User: The target is a DUF2249 domain-containing protein from Mesorhizobium.

Target sequence: MEDSMGGKARTNLQGRMAEPYDVRRLHPAKKQSAVMSMFDSLEPGHAISVVLDFDPARLKRRFEAFFADDFTWICLELGPREWLVEIGRRKPAR

Starting binder: LEEVLRRLREALKSLEEISPDVLLADFPGSNGRVVVLVIPREEYEALKRGDREVAARLVRRFYRQALIEGDEKLARAVARNAEEIARFLQ

In silico complex, binder last:
Amino acid sequence: MEDSMGGKARTNLQGRMAEPYDVRRLHPAKKQSAVMSMFDSLEPGHAISVVLDFDPARLKRRFEAFFADDFTWICLELGPREWLVEIGRRKPAR
Amino acid sequence: LEEVLRRLREALKSLEEISPDVLLADFPGSNGRVVVLVIPREEYEALKRGDREVAARLVRRFYRQALIEGDEKLARAVARNAEEIARFLQ
């Protein structure tokens, strides 16, 4: 039963259920920029999952630097061949 | 500005499809780094229809991605010319 709504791990950028975004095939120089750009286009309150072929620790630090506390980060698979990370965008507190 | 618009036109001609619903445009920045613009397919289709709100959002994302890549010259150029760039995208 993998279609739980609690994690939002199965949505696309529009908040619909979808496969994770697989960045493994992108040119290495673009992978982190692509993930950061996908997050920037994500609606607040929604989340995406991405499949990575590199250790995401450095990418997470960039998220902290540019997005501060506006994101959530759950690493669902921990390598060494691939990482599956759920990245959520928080709604503004108002 | 003319150089930014020329590069943007070229980036939009060579979109890479990462999934059926997401396109990537590669903009060569002024610092030797690539600024990657993620364009949801729905937004790409709306741009072709001349949707002003989608164009404005894409320009705001362009600005933020330039900042994220540390391209202050590009970021400043985008901020100063946001309305013209948005019209160009339509």

Reply: All structures and binding outcomes here are computed predictions, not laboratory measurements.

User: Where does the binder mutant p.Glu42Ala/p.Gln65Asn land relative to the starting baseline?

Reply: On par in the prediction, so the baseline stays. Ala42 gives up a salt bridge to target Arg16. The shorter Asn65 still touches target Ser37 and hydrogen-bonds to it instead of Asp40. Neither lost bond seems essential.

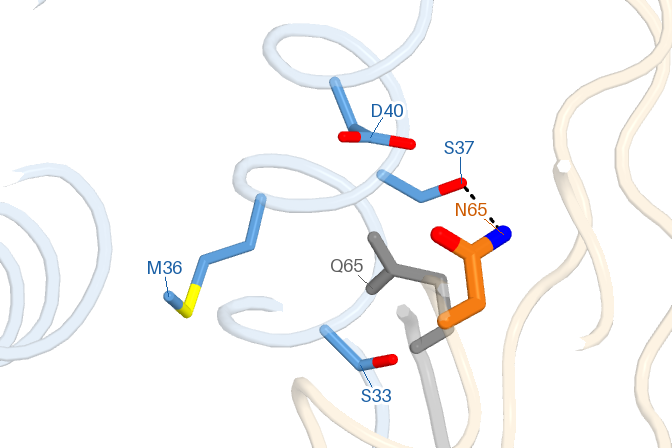
p.Gln65Asn near target Ser37 and Asp40, with the old side chain gray, the new one orange and target residues blue. Throughout, dashed lines are the polar contacts of just the one model drawn; a bond that most other predictions lack is treated as absent in the text.

User: Is binding worse or better with p.Ser19Asp/p.Val22Ala?

Reply: Far worse, as modelled. Both original strand residues rest against target Tyr21, and Val22 also meets target Leu13. The mutant cannot be placed reliably; added charge and lost hydrophobic bulk may both hurt.

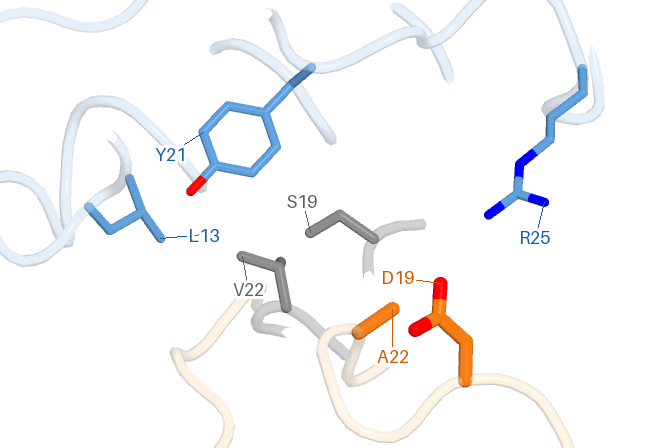
p.Ser19Asp/p.Val22Ala overlaid on the baseline pose, beside target Leu13 and Tyr21.

User: If the binder carried p.Asp26Arg/p.Ile68Glu, would it bind more strongly?

Reply: No, predicted binding weakens sharply. Asp26 pairs with target Lys30, while Ile68 sits against target Met36, Phe66 and Phe67. No dependable complex emerges, plausibly because arginine faces a like charge and glutamate a greasy patch.

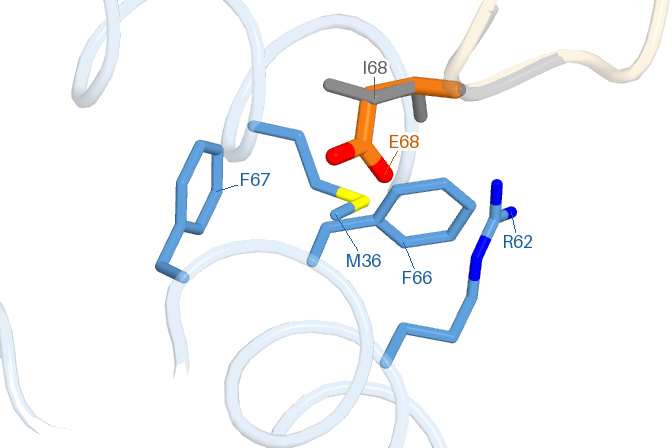
p.Ile68Glu overlaid on the baseline pose, with target Met36, Phe66 and Phe67.

User: How does p.Leu24Asp/p.Pro40Leu compare with the baseline?

Reply: It is predicted far below. In the baseline strands, Leu24 contacts target Leu26, and Pro40 only grazes target Leu13 and Gln14. The mutant's placement is uncertain, but putting charge on a hydrophobic contact is a plausible cost.

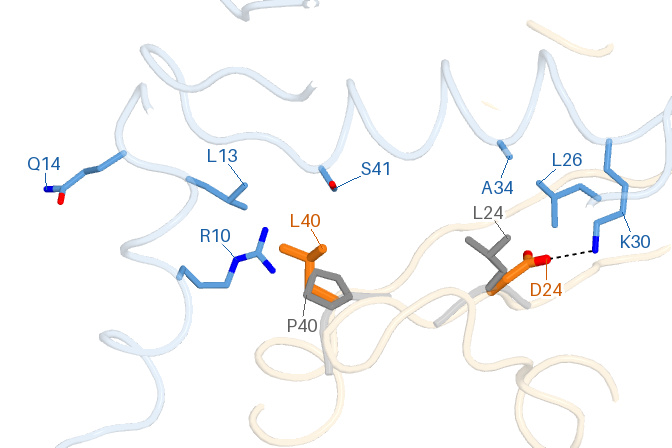
p.Leu24Asp/p.Pro40Leu with target Leu13, Gln14 and Leu26.

User: Does p.Leu37Asn/p.Val38Leu make binding worse or better?

Reply: Worse, by prediction. Binder strand position 37 skims target Ser37 either way. Leu38 reaches target Leu13 but lacks valine's backbone hydrogen bond to target Ser37, and binder Arg64 stops packing against target Asp40. Either mutation could be responsible.

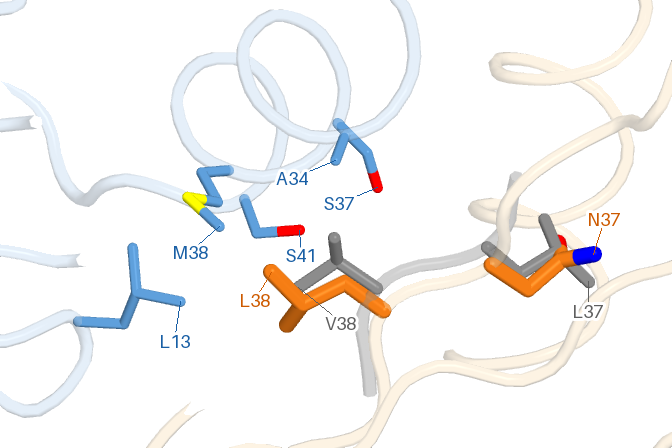
p.Leu37Asn/p.Val38Leu with target Leu13, Ser37 and Met38.

User: Would p.Val38Asn/p.Leu67Asn strengthen binding?

Reply: Yes, predicted binding improves, and this becomes the baseline. Asn38 keeps valine's contacts with target Ser37 and Met38 and adds a hydrogen bond to Ser41. Binder Gln65 gains bonds to target Ser33, while position 67 still only brushes target Phe66. The new polar contacts may explain the gain.

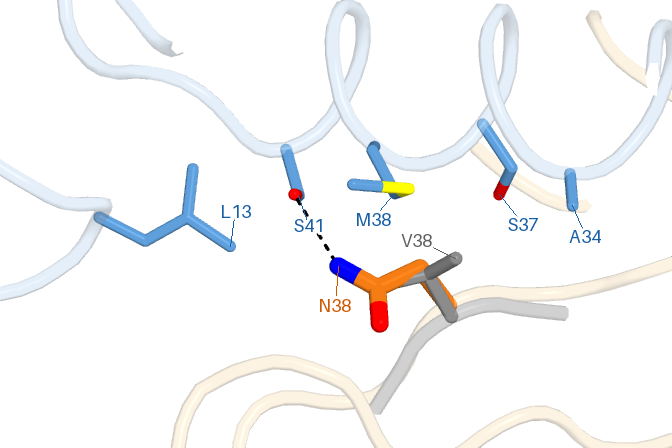
p.Val38Asn with target Ser37, Met38 and Ser41.

User: Where does p.Asn38Leu/p.Ile68Val land?

Reply: Far below the baseline, as computed. Leu38 trades the hydrogen bond with target Ser41 for contact with Leu13. On the binder's third helix, Val68 still meets target Met36 but loses Phe66, suggesting valine is too short to span that patch.

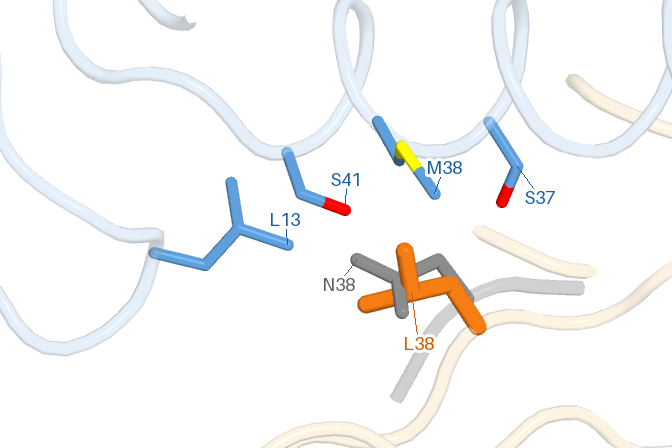
p.Asn38Leu with target Leu13, Met38 and Ser41.

User: Is p.Glu42Arg/p.Arg61Glu worse or better for binding?

Reply: Much worse in the prediction, with no trustworthy binding arrangement. Glu42 hardly reaches target Gln14, but Arg61 lies against target Asp40 and Ser41, where a glutamate could be repelled by the aspartate.

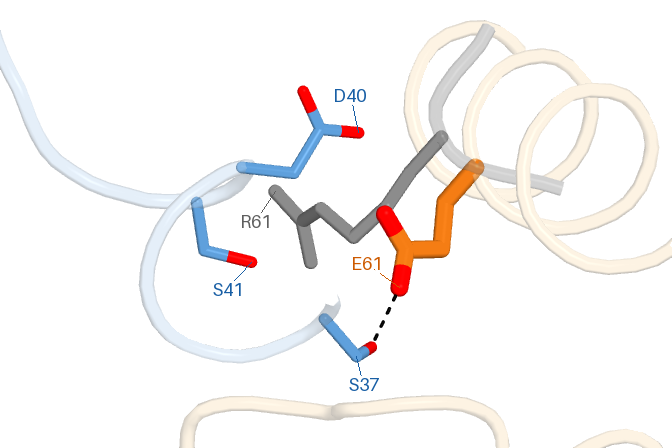
p.Arg61Glu with target Asp40 and Ser41.

User: With p.Gln65Asn/p.Asn67Leu, would the binder hold more tightly?

Reply: No, it is expected to weaken. Asn65 bonds to target Ser37 but loses glutamine's bonds to Ser33, while Leu67 settles against target Phe66. Binder Ile18 also loses target Leu26. Asn65 is tolerated in the first mutant, so any cost seems to depend on context.

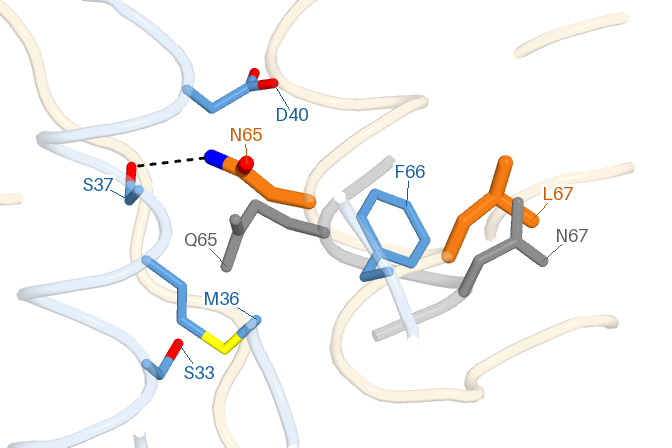
p.Gln65Asn/p.Asn67Leu with target Ser33, Ser37 and Phe66.

User: Where does p.Asp21Glu/p.Ile68Glu stand?

Reply: Far below the baseline in predicted binding, with no reliable placement. Loop residue Asp21 hydrogen-bonds to target Asn12, Gln14 and Tyr21, which a longer side chain might disturb. Both Glu68 mutants fare badly, suggesting that the target's Met36 and Phe66 patch disfavors charge, though neither isolates it.

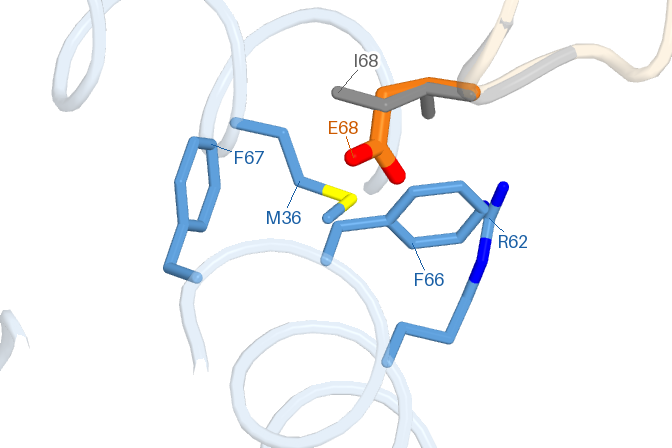
p.Ile68Glu overlaid on the baseline pose, near target Met36, Arg62 and Phe66.

User: Is binding worse or better with p.Ile18Pro/p.Pro20Leu?

Reply: Far worse, as modelled, and the complex is uncertain. Ile18 leans on target Leu26, whereas loop residue Pro20 has no lasting contact. Proline lacks a backbone NH and may distort the first strand; Leu20 may loosen the loop.

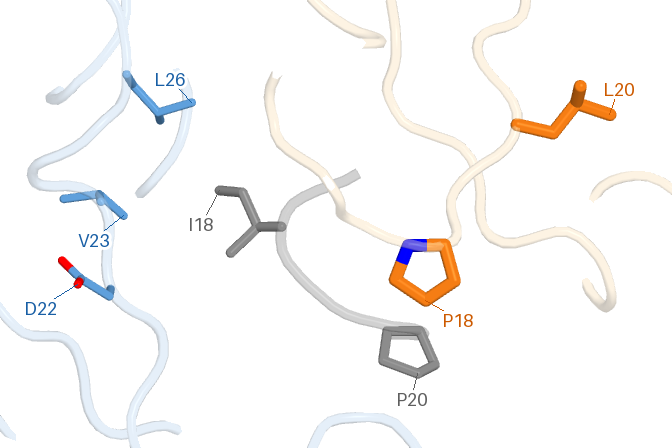
p.Ile18Pro/p.Pro20Leu overlaid on the baseline pose, beside target Val23 and Leu26.

User: If the binder carried p.Asn38Ala/p.Gln65Ala, would binding get stronger?

Reply: Yes, in the prediction, and both mutations carry forward. Ala38 loses the bond to target Ser41 but keeps the Ser37 backbone bond and packing against Ser37 and Met38. Ala65 lets go of target Ser33 and Ser37. Meanwhile binder Ile18 gains target Tyr21 and Met38, and binder Ile68 gains target Phe67. Smaller side chains may permit hydrophobic packing that outweighs the lost bonds.

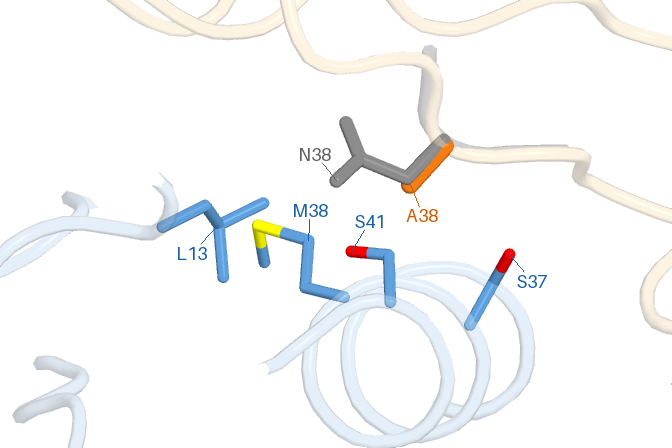
p.Asn38Ala with target Ser37, Met38 and Ser41.

User: Where does p.Arg41Lys/p.Glu42Leu land?

Reply: Level in predicted binding, so it is not kept. Both positions in the binder's second helix lose touch with target Gln14, which appears to contribute little.

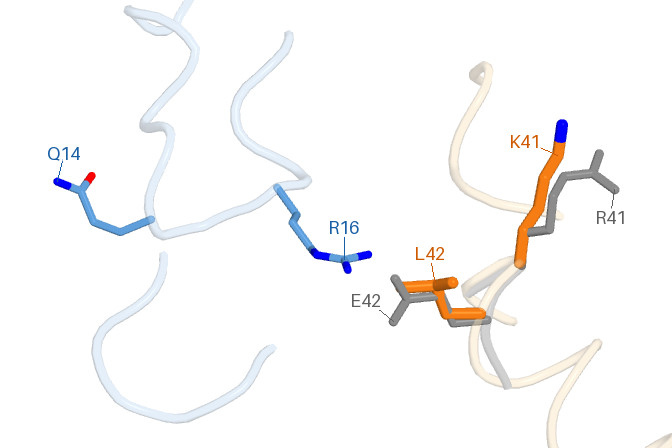
p.Arg41Lys/p.Glu42Leu with target Gln14 and Arg16.

User: Does p.Leu5Tyr/p.Pro40Arg bind worse or better?

Reply: Better, as computed, making it the baseline. Binder position 5 stays off the interface. Arg40 keeps proline's contact with target Ser41 but not Leu13, and binder Leu24 gains target Met38. That packing may help, but the contacts do not show which mutation matters.

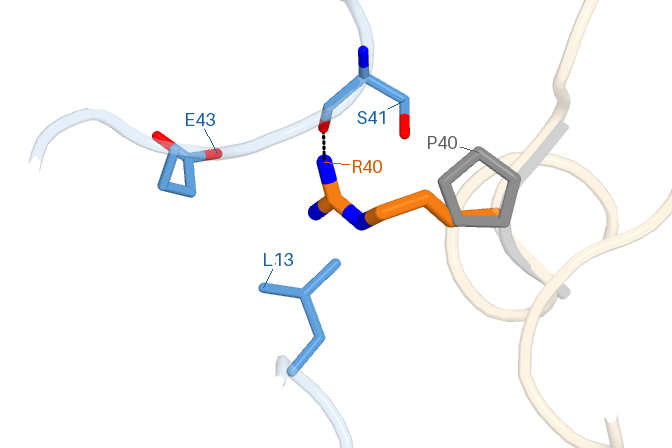
p.Pro40Arg with target Leu13, Ser41 and Glu43.

User: Would p.Asp26Arg/p.Glu69Ser tighten binding?

Reply: No, modelled binding weakens. Asp26 loses its salt bridge to target Lys30, and Glu69 its bridge to target Arg62; the replacements make little contact. Binder Glu16 also parts from target Lys30. Lost charge pairing is the likely cost.

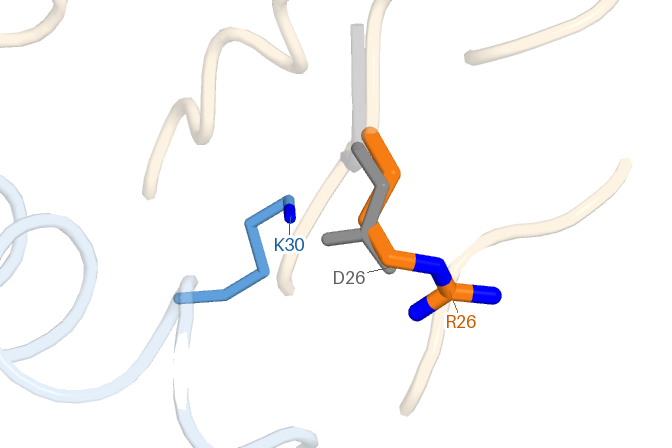
p.Asp26Arg with target Lys30.

User: How does p.Arg40Ser/p.Asn67Thr compare with the baseline?

Reply: It is predicted below. The short Ser40 no longer reaches target Ser41, and binder Leu24 loses target Met38. Thr67, like asparagine, only grazes target Phe66, so position 40 seems the likelier cause.

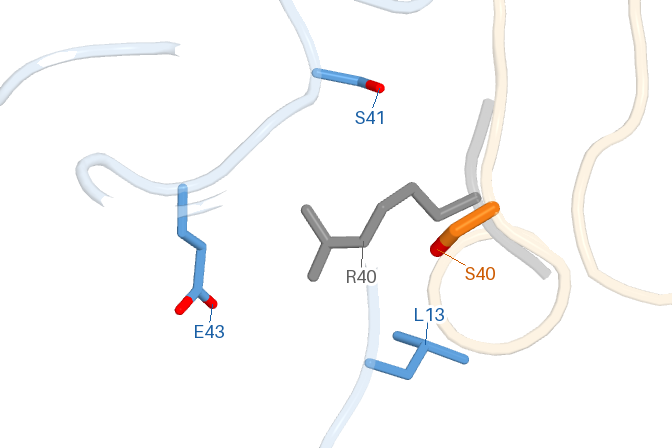
p.Arg40Ser with target Ser41 and Glu43.

User: Is binding worse or better with p.Leu58Val/p.Asn67Leu?

Reply: Neither; the prediction is about unchanged, and the baseline stays. Before and after, binder helix position 58 makes no stable contact, and 67 sits at the fringe of target Phe66.

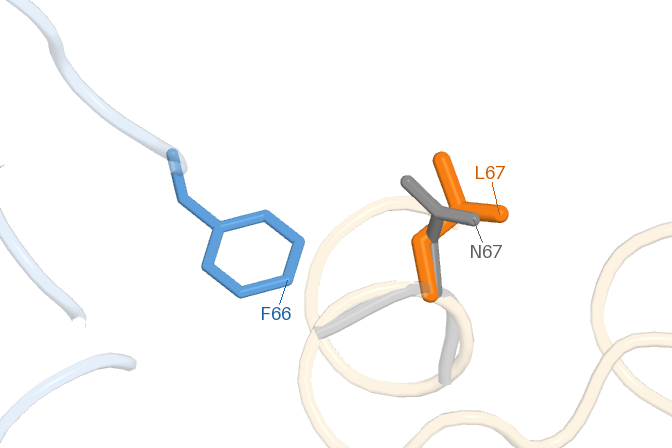
p.Asn67Leu with target Phe66.

User: Would binding get stronger with p.Ile18Glu/p.Arg61Ile?

Reply: No, it is predicted to weaken greatly. Glu18 abandons target Tyr21, Leu26 and Met38, a surface poorly suited to charge, and Ile61 loses target Asp40 and Ser41. Binder Ile68 also loses target Phe67, suggesting wider disruption.

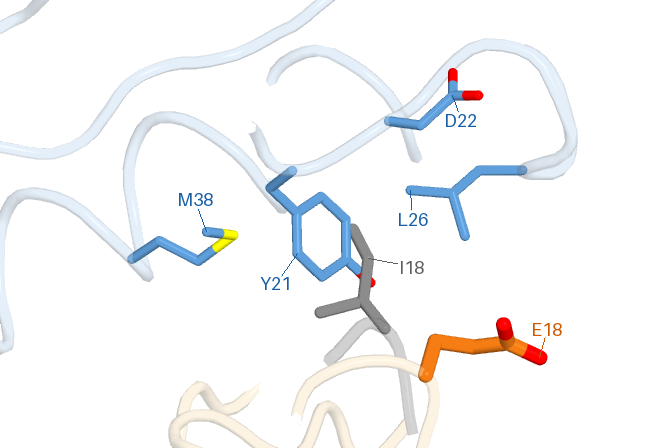
p.Ile18Glu with target Tyr21, Leu26 and Met38.

User: Where does p.Ile18Leu/p.Glu69Asp land?

Reply: Below the baseline, by prediction. Leu18 keeps isoleucine's partners, but the shorter Asp69 loses the salt bridge to target Arg62. Binder Val36 also loses its backbone bond to target Ser37. Reach at 69 may matter, though altered branching at 18 could contribute.

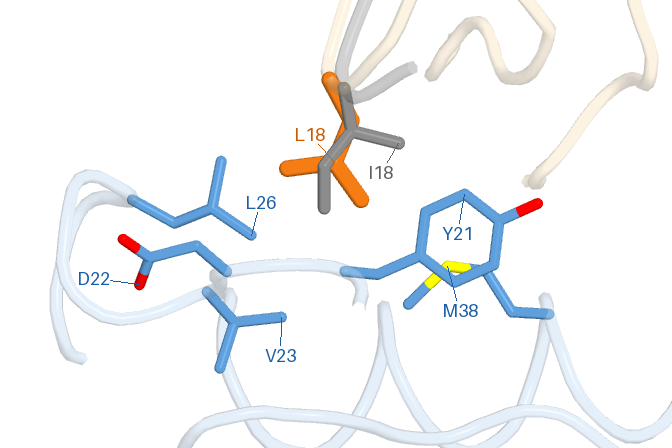
p.Ile18Leu with target Tyr21, Leu26 and Met38.

User: Which design is best overall?

Reply: The one carrying p.Leu5Tyr/p.Val38Ala/p.Pro40Arg/p.Gln65Ala/p.Leu67Asn. It is predicted to bind far better than the start, with a confidently modelled interface.

Its sequence: LEEVYRRLREALKSLEEISPDVLLADFPGSNGRVVVLAIRREEYEALKRGDREVAARLVRRFYRAANIEGDEKLARAVARNAEEIARFLQ

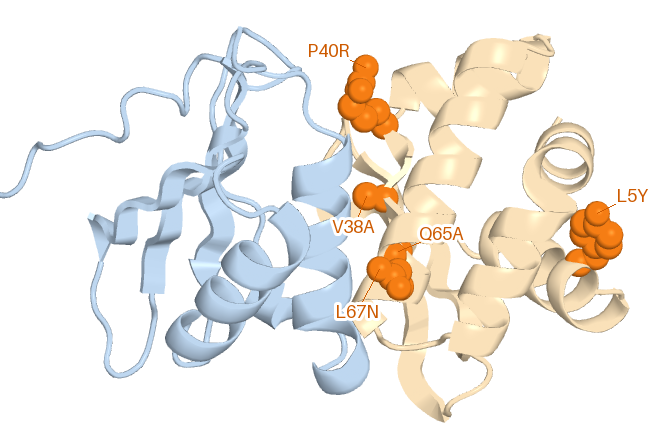
The whole final complex, with the target pale blue, the binder pale orange and side chains that differ from the start as orange spheres.

User: What does this target want from a binder?

Reply: The predictions favor hydrophobic side chains on two patches. Binder Ile18, Val22 and Leu24 cover the surface formed by target Tyr21, Leu26 and Met38, while binder Ile68 spans target Met36, Phe66 and Phe67. Binder Val36 and Ala38 add backbone hydrogen bonds to target Ser37, and alanines at binder 38 and 65 together do better than the larger polar pair.

They also favor complementary charges: binder Glu16 and Asp26 with target Lys30, binder Glu69 with target Arg62, and binder Arg61 and Arg64 beside target Asp40. A long side chain such as arginine at binder 40 reaches target Ser41. Binder positions 41, 42, 58 and 67 look tolerant.

Because mutations come in pairs, individual effects remain inferences, but the predictions argue against charge at binder 18, 24 or 68, proline at 18, leucine at 38, reversed charges at 26 or 61, and shorter side chains at 68 or 69.